A binder for this site on an ABM domain-containing protein from Vibrio has to cover a surface of mixed chemistry. Helices, strands and loops contribute aliphatic and aromatic side chains, with charged and polar groups among them. Burying the nonpolar groups is favorable, whereas burying the others costs them their contact with water.

The target sequence is: MIAVLFEAHAASDKKERYFELAATLKPLLSEIEGFISIERFQSTTDPDKFISLSWWENEAAIQHWKHNVHHQMAQDEGKRDLFSSYTINVLTSVREYRSL

The starting design, a 94-residue helical minibinder, is: NSGNDEEDEKILREKSFLFFILFEELIIFFMANGDDDEEKTIRFLAKIAAIVLNISEEEAYRRTSRFFEENGGSDSYFQVGFKFLIEVVKEAAQ

In silico complex, binder last:
């Protein structure tokens, strides 16, 4: 299993409504091959910081990102930084522990 | 055009959380499917627009298809989709 961690700073005056919208949009993702789940979280100490954690069956399910998406975005006009920085990390589990 | 860009920046800054939700949906779609199927891209984005704008999938498909026709050419399907999502956020903000 592969995790994708999306981190961003974003402002909103209606965060609760947008979290509900994200839940309504989630079924669209469930039809994507190799997609397992997604959940979004807001920082408790920085109200404009958000993370999204998604789980994928394997790295092959997400291998198009670097070659297509990131390259296309980097070619947008250089001064158009409309948002706070974002970060995407593709992660593997080194070790798993579960409490019961 | 710089005037339009300034207005877009303000709207997107004020609604940037909504935009990032939709942007992440777009990224996830392209991470999995790649950038080589226009119709599949249009149908995915139309479903997003239908939900966000509270319109029928048929109407959303017509709007999305027209947007891709009018804004295609040298741009990739990801770039056209990105621009389309900006317009969806702007409309939802009204």
């Amino acid at each position: 299993m592969i995790a994708v961690l999306f981190e961003a700073h974003a402002a909103s005056d209606k965060k609760e409504r947008y979290f509900e919208l994200a839940a309504t949009l989630k079924p669209l993702l469930s039809e994507i091959e190799g997609f397992i789940s997604i959940e979004r979280f807001q920082s408790t100490t920085d109200p404009d910081k958000f993370i999204s954690l998604s789980w994928w069956e394997n790295e092959a399910a997400i291998q198009h990102w670097k070659h297509n998406v990131h390259h296309q975005m980097a070619q947008d006009e250089g001064k158009r930084d409309l948002f706070s920085s974002y970060t995407i990390n593709v992660l593997t589990s080194v070790r798993e522990y579960r409490s019961l | 055009n710089s005037g339009n860009d300034e207005e877009d920046e303000k709207i997107l800054r004020e609604k940037s959380f909504l935009f990032f939700i939709l942007f992440e949906e777009l990224i996830i779609f392209f991470m999995a499917n790649g950038d080589d199927d226009e119709e599949k891209t249009i149908r995915f984005l139309a479903k997003i627009a239908a939900i966000v704008l509270n319109i029928s999938e048929e109407e959303a498909y017509r709007r999305t298809s027209r947007f891709f026709e009018e804004n295609g050419g040298s741009d990739s399907y990801f770039q056209v989709g990105f621009k389309f999502l900006i317009e969806v956020v702007k409309e939802a903000a009204q």

All structures and effects on binding described here come from computation rather than experiment. Each candidate is compared with the parent sequence, the best design up to that point, and every substitution is in the binder.

## Candidate 1: Leu12→Ile and Lys47→Phe

Leu12→Ile in helix 1 and Lys47→Phe in helix 2 are together expected to hurt. In the parent sequence, Leu12 grazes the target's Leu82 and Lys47 lies against the target's Leu28. The candidate cannot be placed reliably on the target, so contacts cannot explain the loss. Neither substitution is kept.

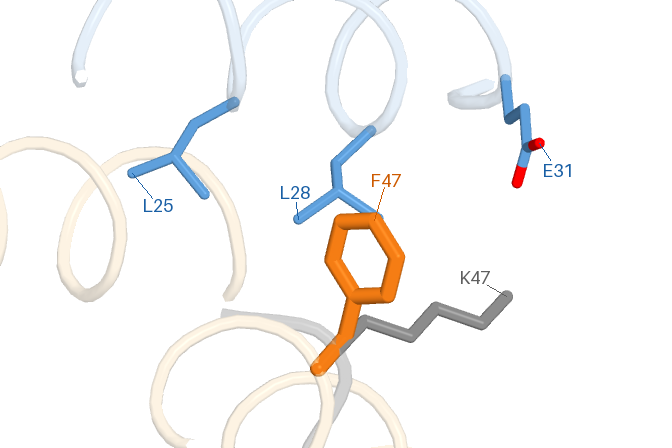
Lys47→Phe, with the old side chain in gray, the new one in orange, and target Leu25, Leu28 and Glu31 in blue. Throughout, dashed lines are the polar contacts of just the one model drawn; the discussion ignores those that don't recur across predictions.

## Candidate 2: Arg13→Thr

Arg13→Thr, in helix 1, is predicted to be harmless. Arginine only brushes target Ala11, and threonine makes no lasting contact, so little seems to be at stake. A tie leaves the parent sequence in place.

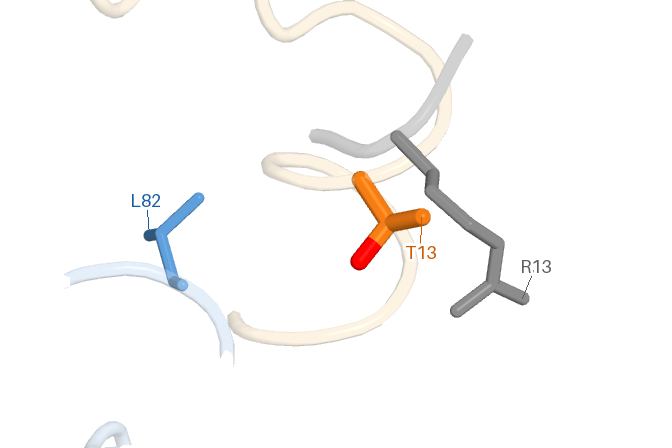
Arg13→Thr, shown with target Leu82.

## Candidate 3: Phe20→Tyr and Ile21→Val

With Phe20→Tyr and Ile21→Val in helix 1, the modelled interface is about as good as before. Tyrosine retains target Phe6 and Ala8 while exchanging Ala10 and Tyr86 for Phe50. The shorter valine still reaches target Ala22 but loses Tyr18. The pair is not carried forward.

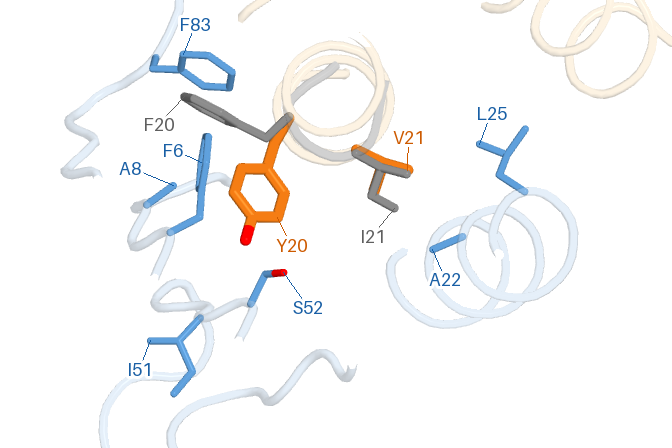
Phe20→Tyr and Ile21→Val, with target Phe6, Ala8, Ala22 and Leu25.

## Candidate 4: Glu9→Leu

Glu9→Leu brings no predicted gain or loss. Neither side chain has a persistent partner on the target from this early position in helix 1, which probably explains why the charge is dispensable. Glu9 stays.

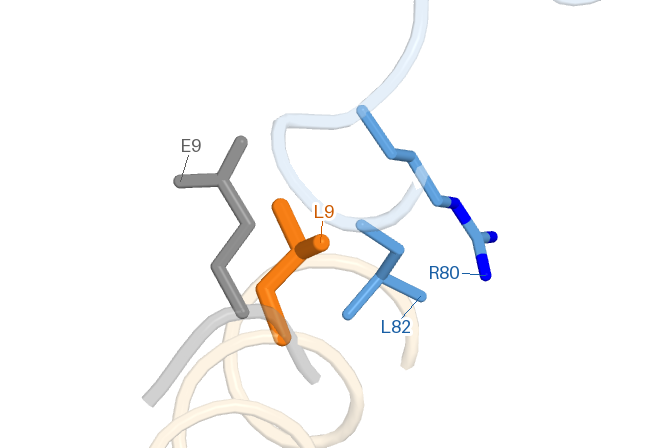
Glu9→Leu, shown with target Arg80 and Leu82.

## Candidate 5: Phe17→Leu

Phe17→Leu, in helix 1, is predicted to stabilize the complex. Leucine keeps the ring's contacts with target Ala10, Ser12, Lys15, Tyr18 and Phe50, but gives up Phe19 and a backbone hydrogen bond to Ala11. These losses do not explain an improvement, though a branched aliphatic group may fit the pocket more comfortably. Leu17 enters the parent sequence.

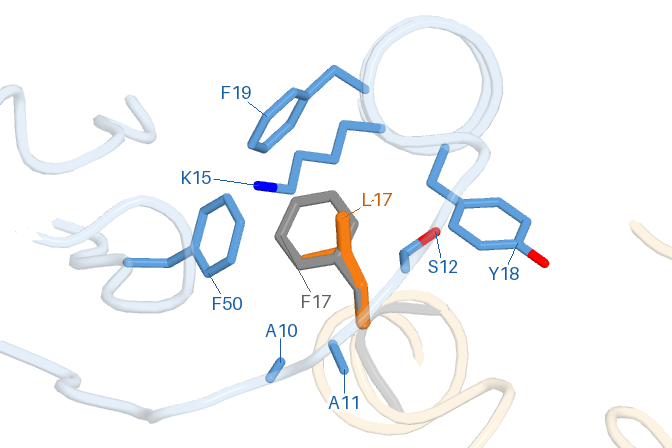
Phe17→Leu among target Ala10, Lys15, Tyr18, Phe19 and Phe50.

## Candidate 6: Glu25→Met

Glu25→Met, also in helix 1, is a predicted gain. Glutamate forms a salt bridge with target Arg40, but it also lies against the target's Leu25 and Leu29. Methionine gives up the bridge, keeps both leucines and adds target Leu28. A flexible nonpolar chain plausibly suits this patch better than a carboxylate, whose ion pair may not repay the cost of shedding water. Met25 is carried forward.

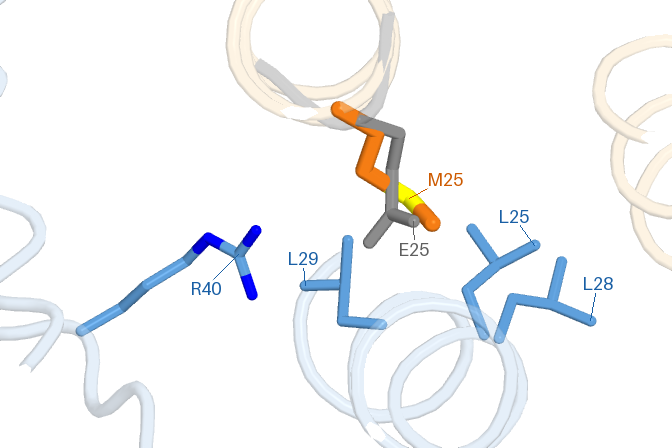
Glu25→Met, with target Leu25, Leu28, Leu29 and Arg40.

## Candidate 7: Ser16→Thr and Phe44→Leu

Combining Ser16→Thr in helix 1 with Phe44→Leu in helix 2 is predicted to be harmful. Threonine still touches target Ala10, but bonds to the Ala11 backbone through its own backbone, where serine uses its side chain. Leucine hardly reaches target Leu28, on which phenylalanine rests. Either change could be responsible, and both are dropped despite a new salt bridge from binder Lys15 to target Asp13.

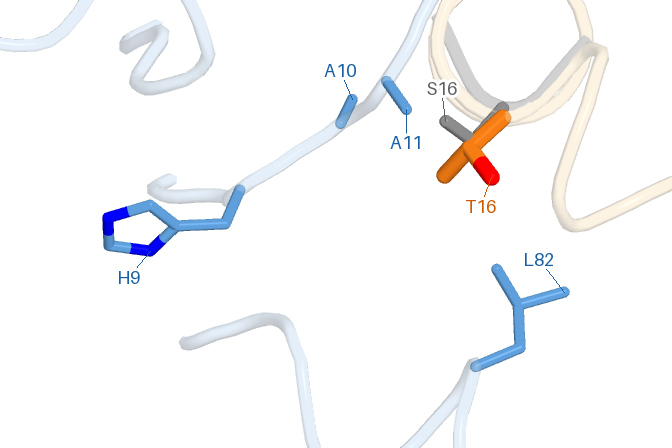
Ser16→Thr, with target His9, Ala10 and Ala11.

## Candidate 8: Met31→Thr and Ile48→Trp

With Met31→Thr in helix 1 and Ile48→Trp in helix 2, the modelled interface deteriorates. Threonine keeps target Ile62 and Trp65 but lacks methionine's reach to Val4. Tryptophan, for all its bulk, meets only target Leu25, as isoleucine does. The two effects cannot be separated, and the parent sequence stands.

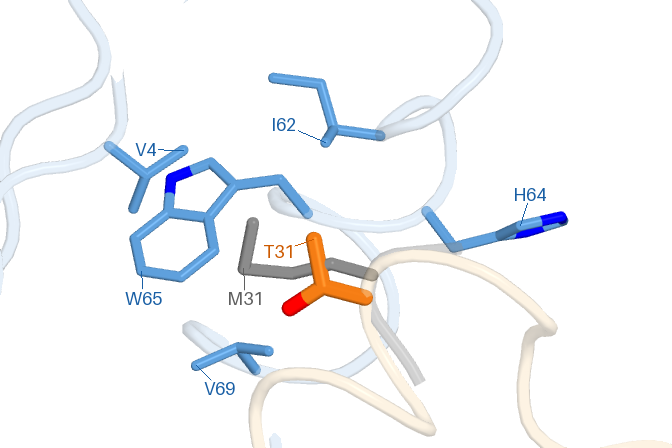
Met31→Thr, with target Val4, Ile62, His64 and Trp65.

## Candidate 9: Ala32→Tyr

Ala32→Tyr, near the end of helix 1, is predicted to destabilize the complex. Alanine touches only target Trp56. Tyrosine adds the target's Ile32, Glu33 and Gly34, hydrogen bonding to the backbone of the latter two. However, binder Met31 loses its backbone bond to target His64, and binder Asp8 its salt bridge to target Lys79. The large ring may be nudging the helix out of position, and Ala32 is retained.

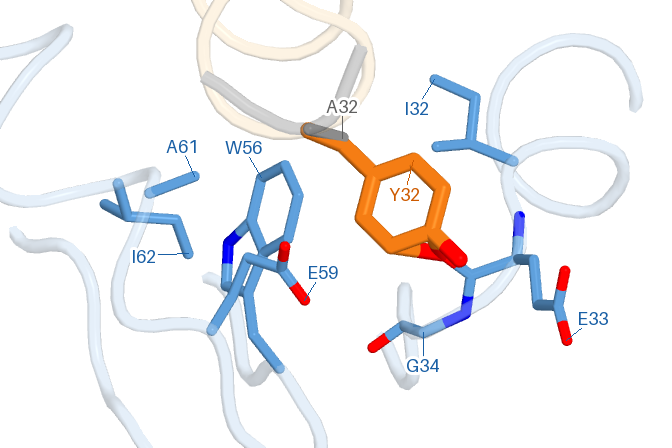
Ala32→Tyr, with target Ile32, Glu33, Gly34 and Trp56.

## Candidate 10: Leu17→Phe and Met31→Ile

Leu17→Phe with Met31→Ile gives a predicted loss. Phenylalanine recovers the backbone bond to target Ala11, while isoleucine trades target Val4 for Trp56 and Val69. Candidate 5 suggests that restoring phenylalanine accounts for at least part of the loss, leaving isoleucine's own effect uncertain. Neither is adopted.

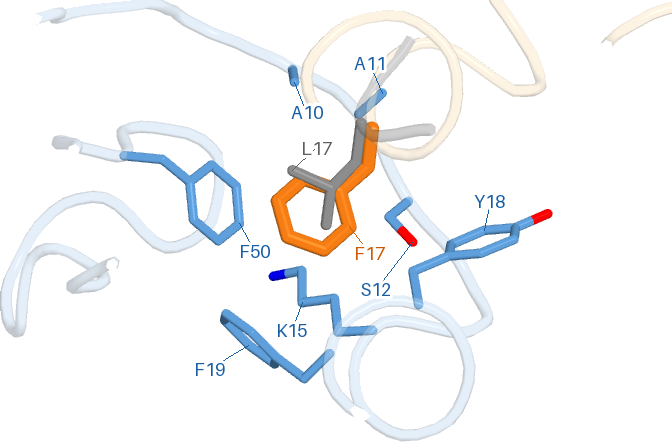
Leu17→Phe, with target Ala11, Tyr18, Phe19 and Phe50.

## Candidate 11: Leu18→Tyr and Asn33→Ser

The helix 1 pair Leu18→Tyr and Asn33→Ser is expected to hurt. Binder position 18 moves from the target's Tyr18 to its Leu21, which loses contact with binder Val52. Serine gives up only asparagine's glancing contacts with target Ile32 and His64. The larger rearrangement surrounds the tyrosine, but its role is not isolated, and both are set aside.

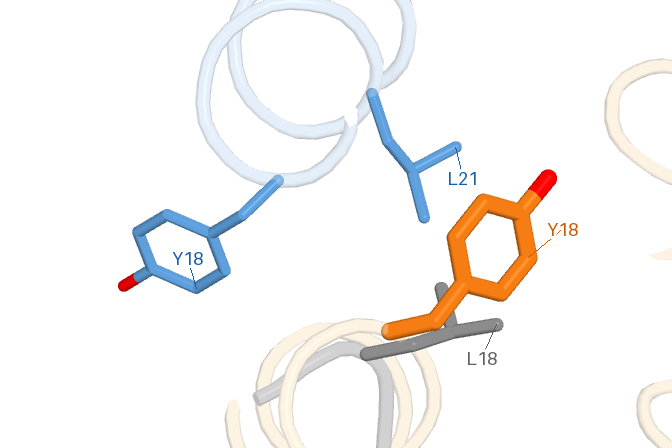
Leu18→Tyr, with the target's Tyr18 and Leu21.

## Candidate 12: Phe20→Leu

Phe20→Leu is predicted to be neutral. Leucine holds target Phe6 and Ala8, and exchanges Leu82 and Tyr86 for Ala10 and Phe50. Phenylalanine, tyrosine and leucine all reach the target's Phe6 and Ala8, suggesting that covering this strand matters more than having a ring. The parent sequence is unchanged.

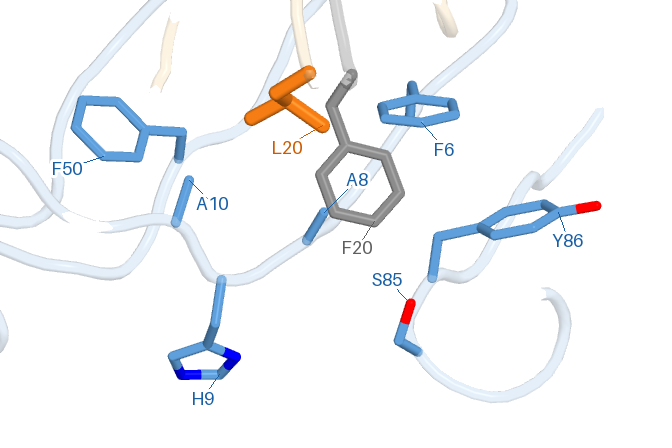
Phe20→Leu, with target Phe6, Ala8, Ala10 and Phe50.

## Candidate 13: Leu17→Trp

Leu17→Trp is expected neither to help nor to hurt. The indole leaves target Ala10, Lys15, Phe19 and Phe50 and lies along Lys14, Arg17 and Tyr18. This alternative surface may compensate for the vacated pocket, so size alone does not explain the preferences at position 17. Leucine stays.

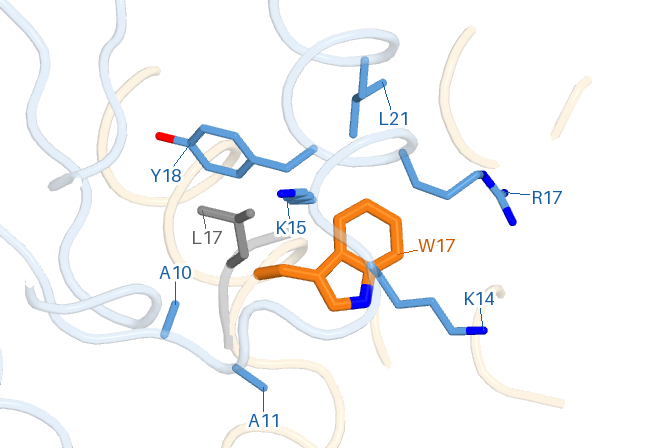
Leu17→Trp, with target Lys14, Arg17 and Tyr18.

## Candidate 14: Phe82→Thr

Phe82→Thr, in helix 4, is predicted to be harmless. The ring leans on target Lys79 and Phe83, whereas threonine only skims Arg80 and Phe83. That aromatic packing apparently contributes little, but with no gain the substitution is not kept.

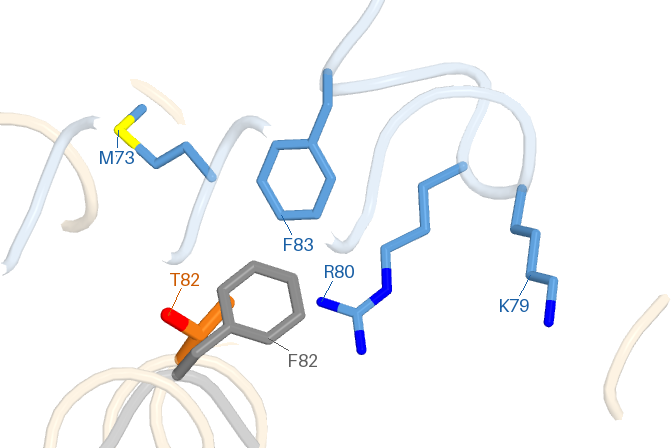
Phe82→Thr, with target Lys79, Arg80 and Phe83.

## Candidate 15: Val52→Met

Val52→Met, in helix 2, is a predicted loss. Valine touches both Leu21 and Leu25 of the target, while methionine retains only Leu21. The backbone bond from binder Met31 to target His64 also disappears. A compact branched side chain seems to fit these leucines better than a long one, and Val52 remains.

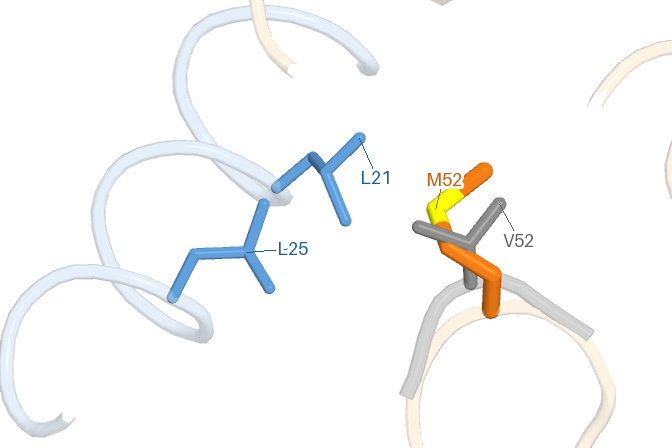
Val52→Met, with target Leu21 and Leu25.

## Candidate 16: Lys15→His and Ile28→Leu

With Lys15→His and Ile28→Leu in helix 1, the modelled interface improves. Histidine removes a close approach of positive charges at target Lys14 and hydrogen bonds to target Tyr18. Leucine keeps target Leu29 and Trp56 and extends to Val4, while binder Met31 lets go of target Val4 and Trp65. Reduced repulsion and better packing are both plausible causes, and both substitutions join the parent sequence.

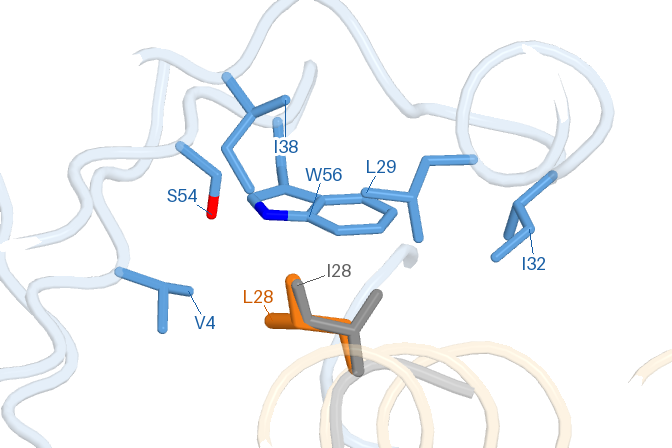
Ile28→Leu, with target Val4, Leu29 and Trp56.

## Candidate 17: Phe20→Leu and Phe82→Lys

Phe20→Leu together with Phe82→Lys is predicted to be helpful. Leucine keeps target Phe6 and Ala8 but releases Phe50, Leu82 and Tyr86. Lysine replaces packing against target Lys79 and Phe83 with a salt bridge to Asp76. Because Phe20→Leu alone is neutral in candidate 12, lysine is the likelier source of the gain, although that comparison uses an earlier parent sequence. Both are carried forward.

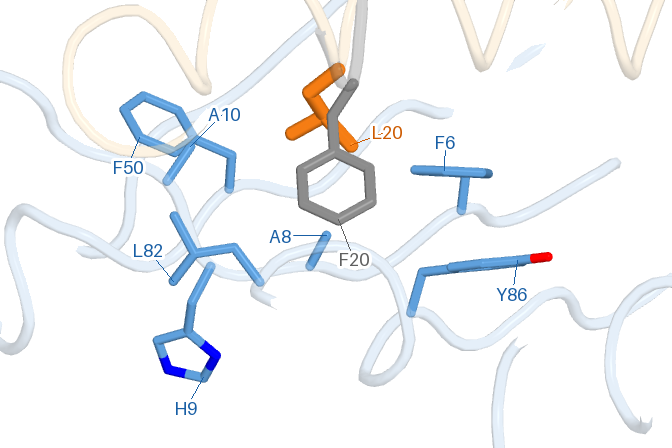
Phe20→Leu, with target Phe6, Ala8, Leu82 and Tyr86.

## Candidate 18: His15→Gln and Met31→Tyr

His15→Gln and Met31→Tyr are jointly predicted to destabilize the complex. Glutamine preserves the hydrogen bond to target Tyr18 but loses contact with Lys14. Tyrosine spreads beyond target Ile62 to Val4, Trp56, Ala61, Trp65 and Val90, yet forfeits the backbone bond to His64. Binder Ser16 also detaches from target Ala10 and Ala11. The helix may have shifted, though neither substitution can be singled out, and neither is kept.

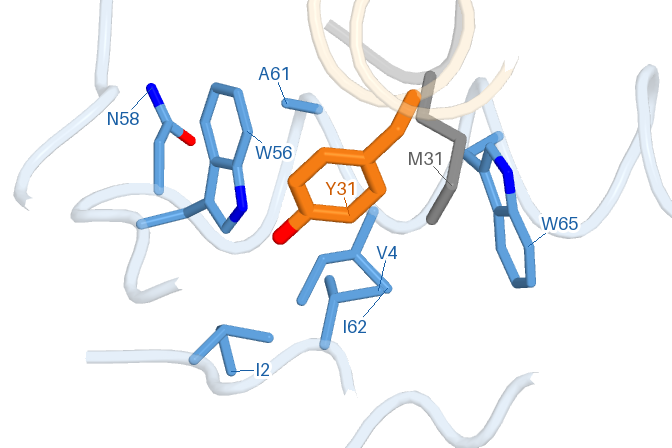
Met31→Tyr, with target Val4, Trp56, Ile62 and Trp65.

## What the predictions favor

The best design overall is candidate 17, a large predicted gain over the start. It carries Lys15→His, Phe17→Leu, Phe20→Leu, Glu25→Met, Ile28→Leu and Phe82→Lys, and its interface is modelled with confidence.

Its sequence is: NSGNDEEDEKILREHSLLFLILFEMLILFFMANGDDDEEKTIRFLAKIAAIVLNISEEEAYRRTSRFFEENGGSDSYFQVGKKFLIEVVKEAAQ

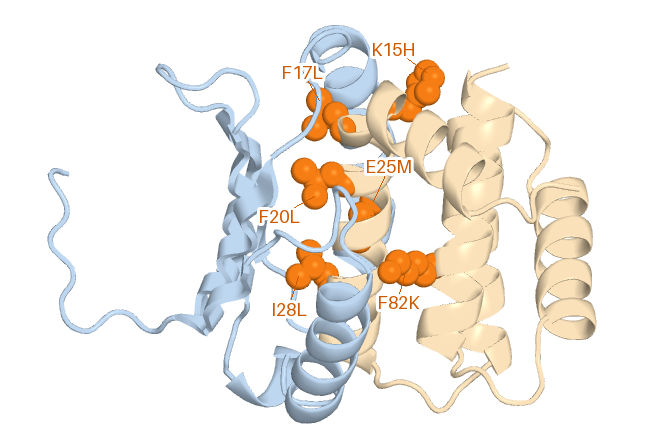
The final complex, with the target in pale blue, the binder in pale orange and the side chains that differ from the start as orange spheres.

Helix 1 carries most of the interface, and the predictions favor medium-sized nonpolar side chains along it. The clearest cases are Leu17, beside target Tyr18 and Phe50, and Met25, on the target's leucine-rich helix. Binder Leu28, against target Val4 and Trp56, is favored as part of a pair, and position 20 accepts leucine or an aromatic ring. From helix 2, Phe44, Ile48, Ile51 and Val52 complete the cover of target Leu25 and Leu28.

Polar groups appear to fit where they have a complementary partner. Binder position 15 seems to suit a hydrogen-bonding residue with little positive charge, and position 82 a cation facing target Asp76. Binder Glu24 pairs with target Arg40 and Ser52 in both the starting and final models, though no candidate tests it.

The predictions disfavor glutamate at position 25, phenylalanine at 17, tyrosine in place of Ala32 and methionine in place of Val52. Every candidate that replaces Met31 also fares worse, although each carries a second substitution. Added bulk near the end of helix 1 deserves particular caution, since wider contact there comes with loss of the backbone bond to target His64 and with weaker predicted binding.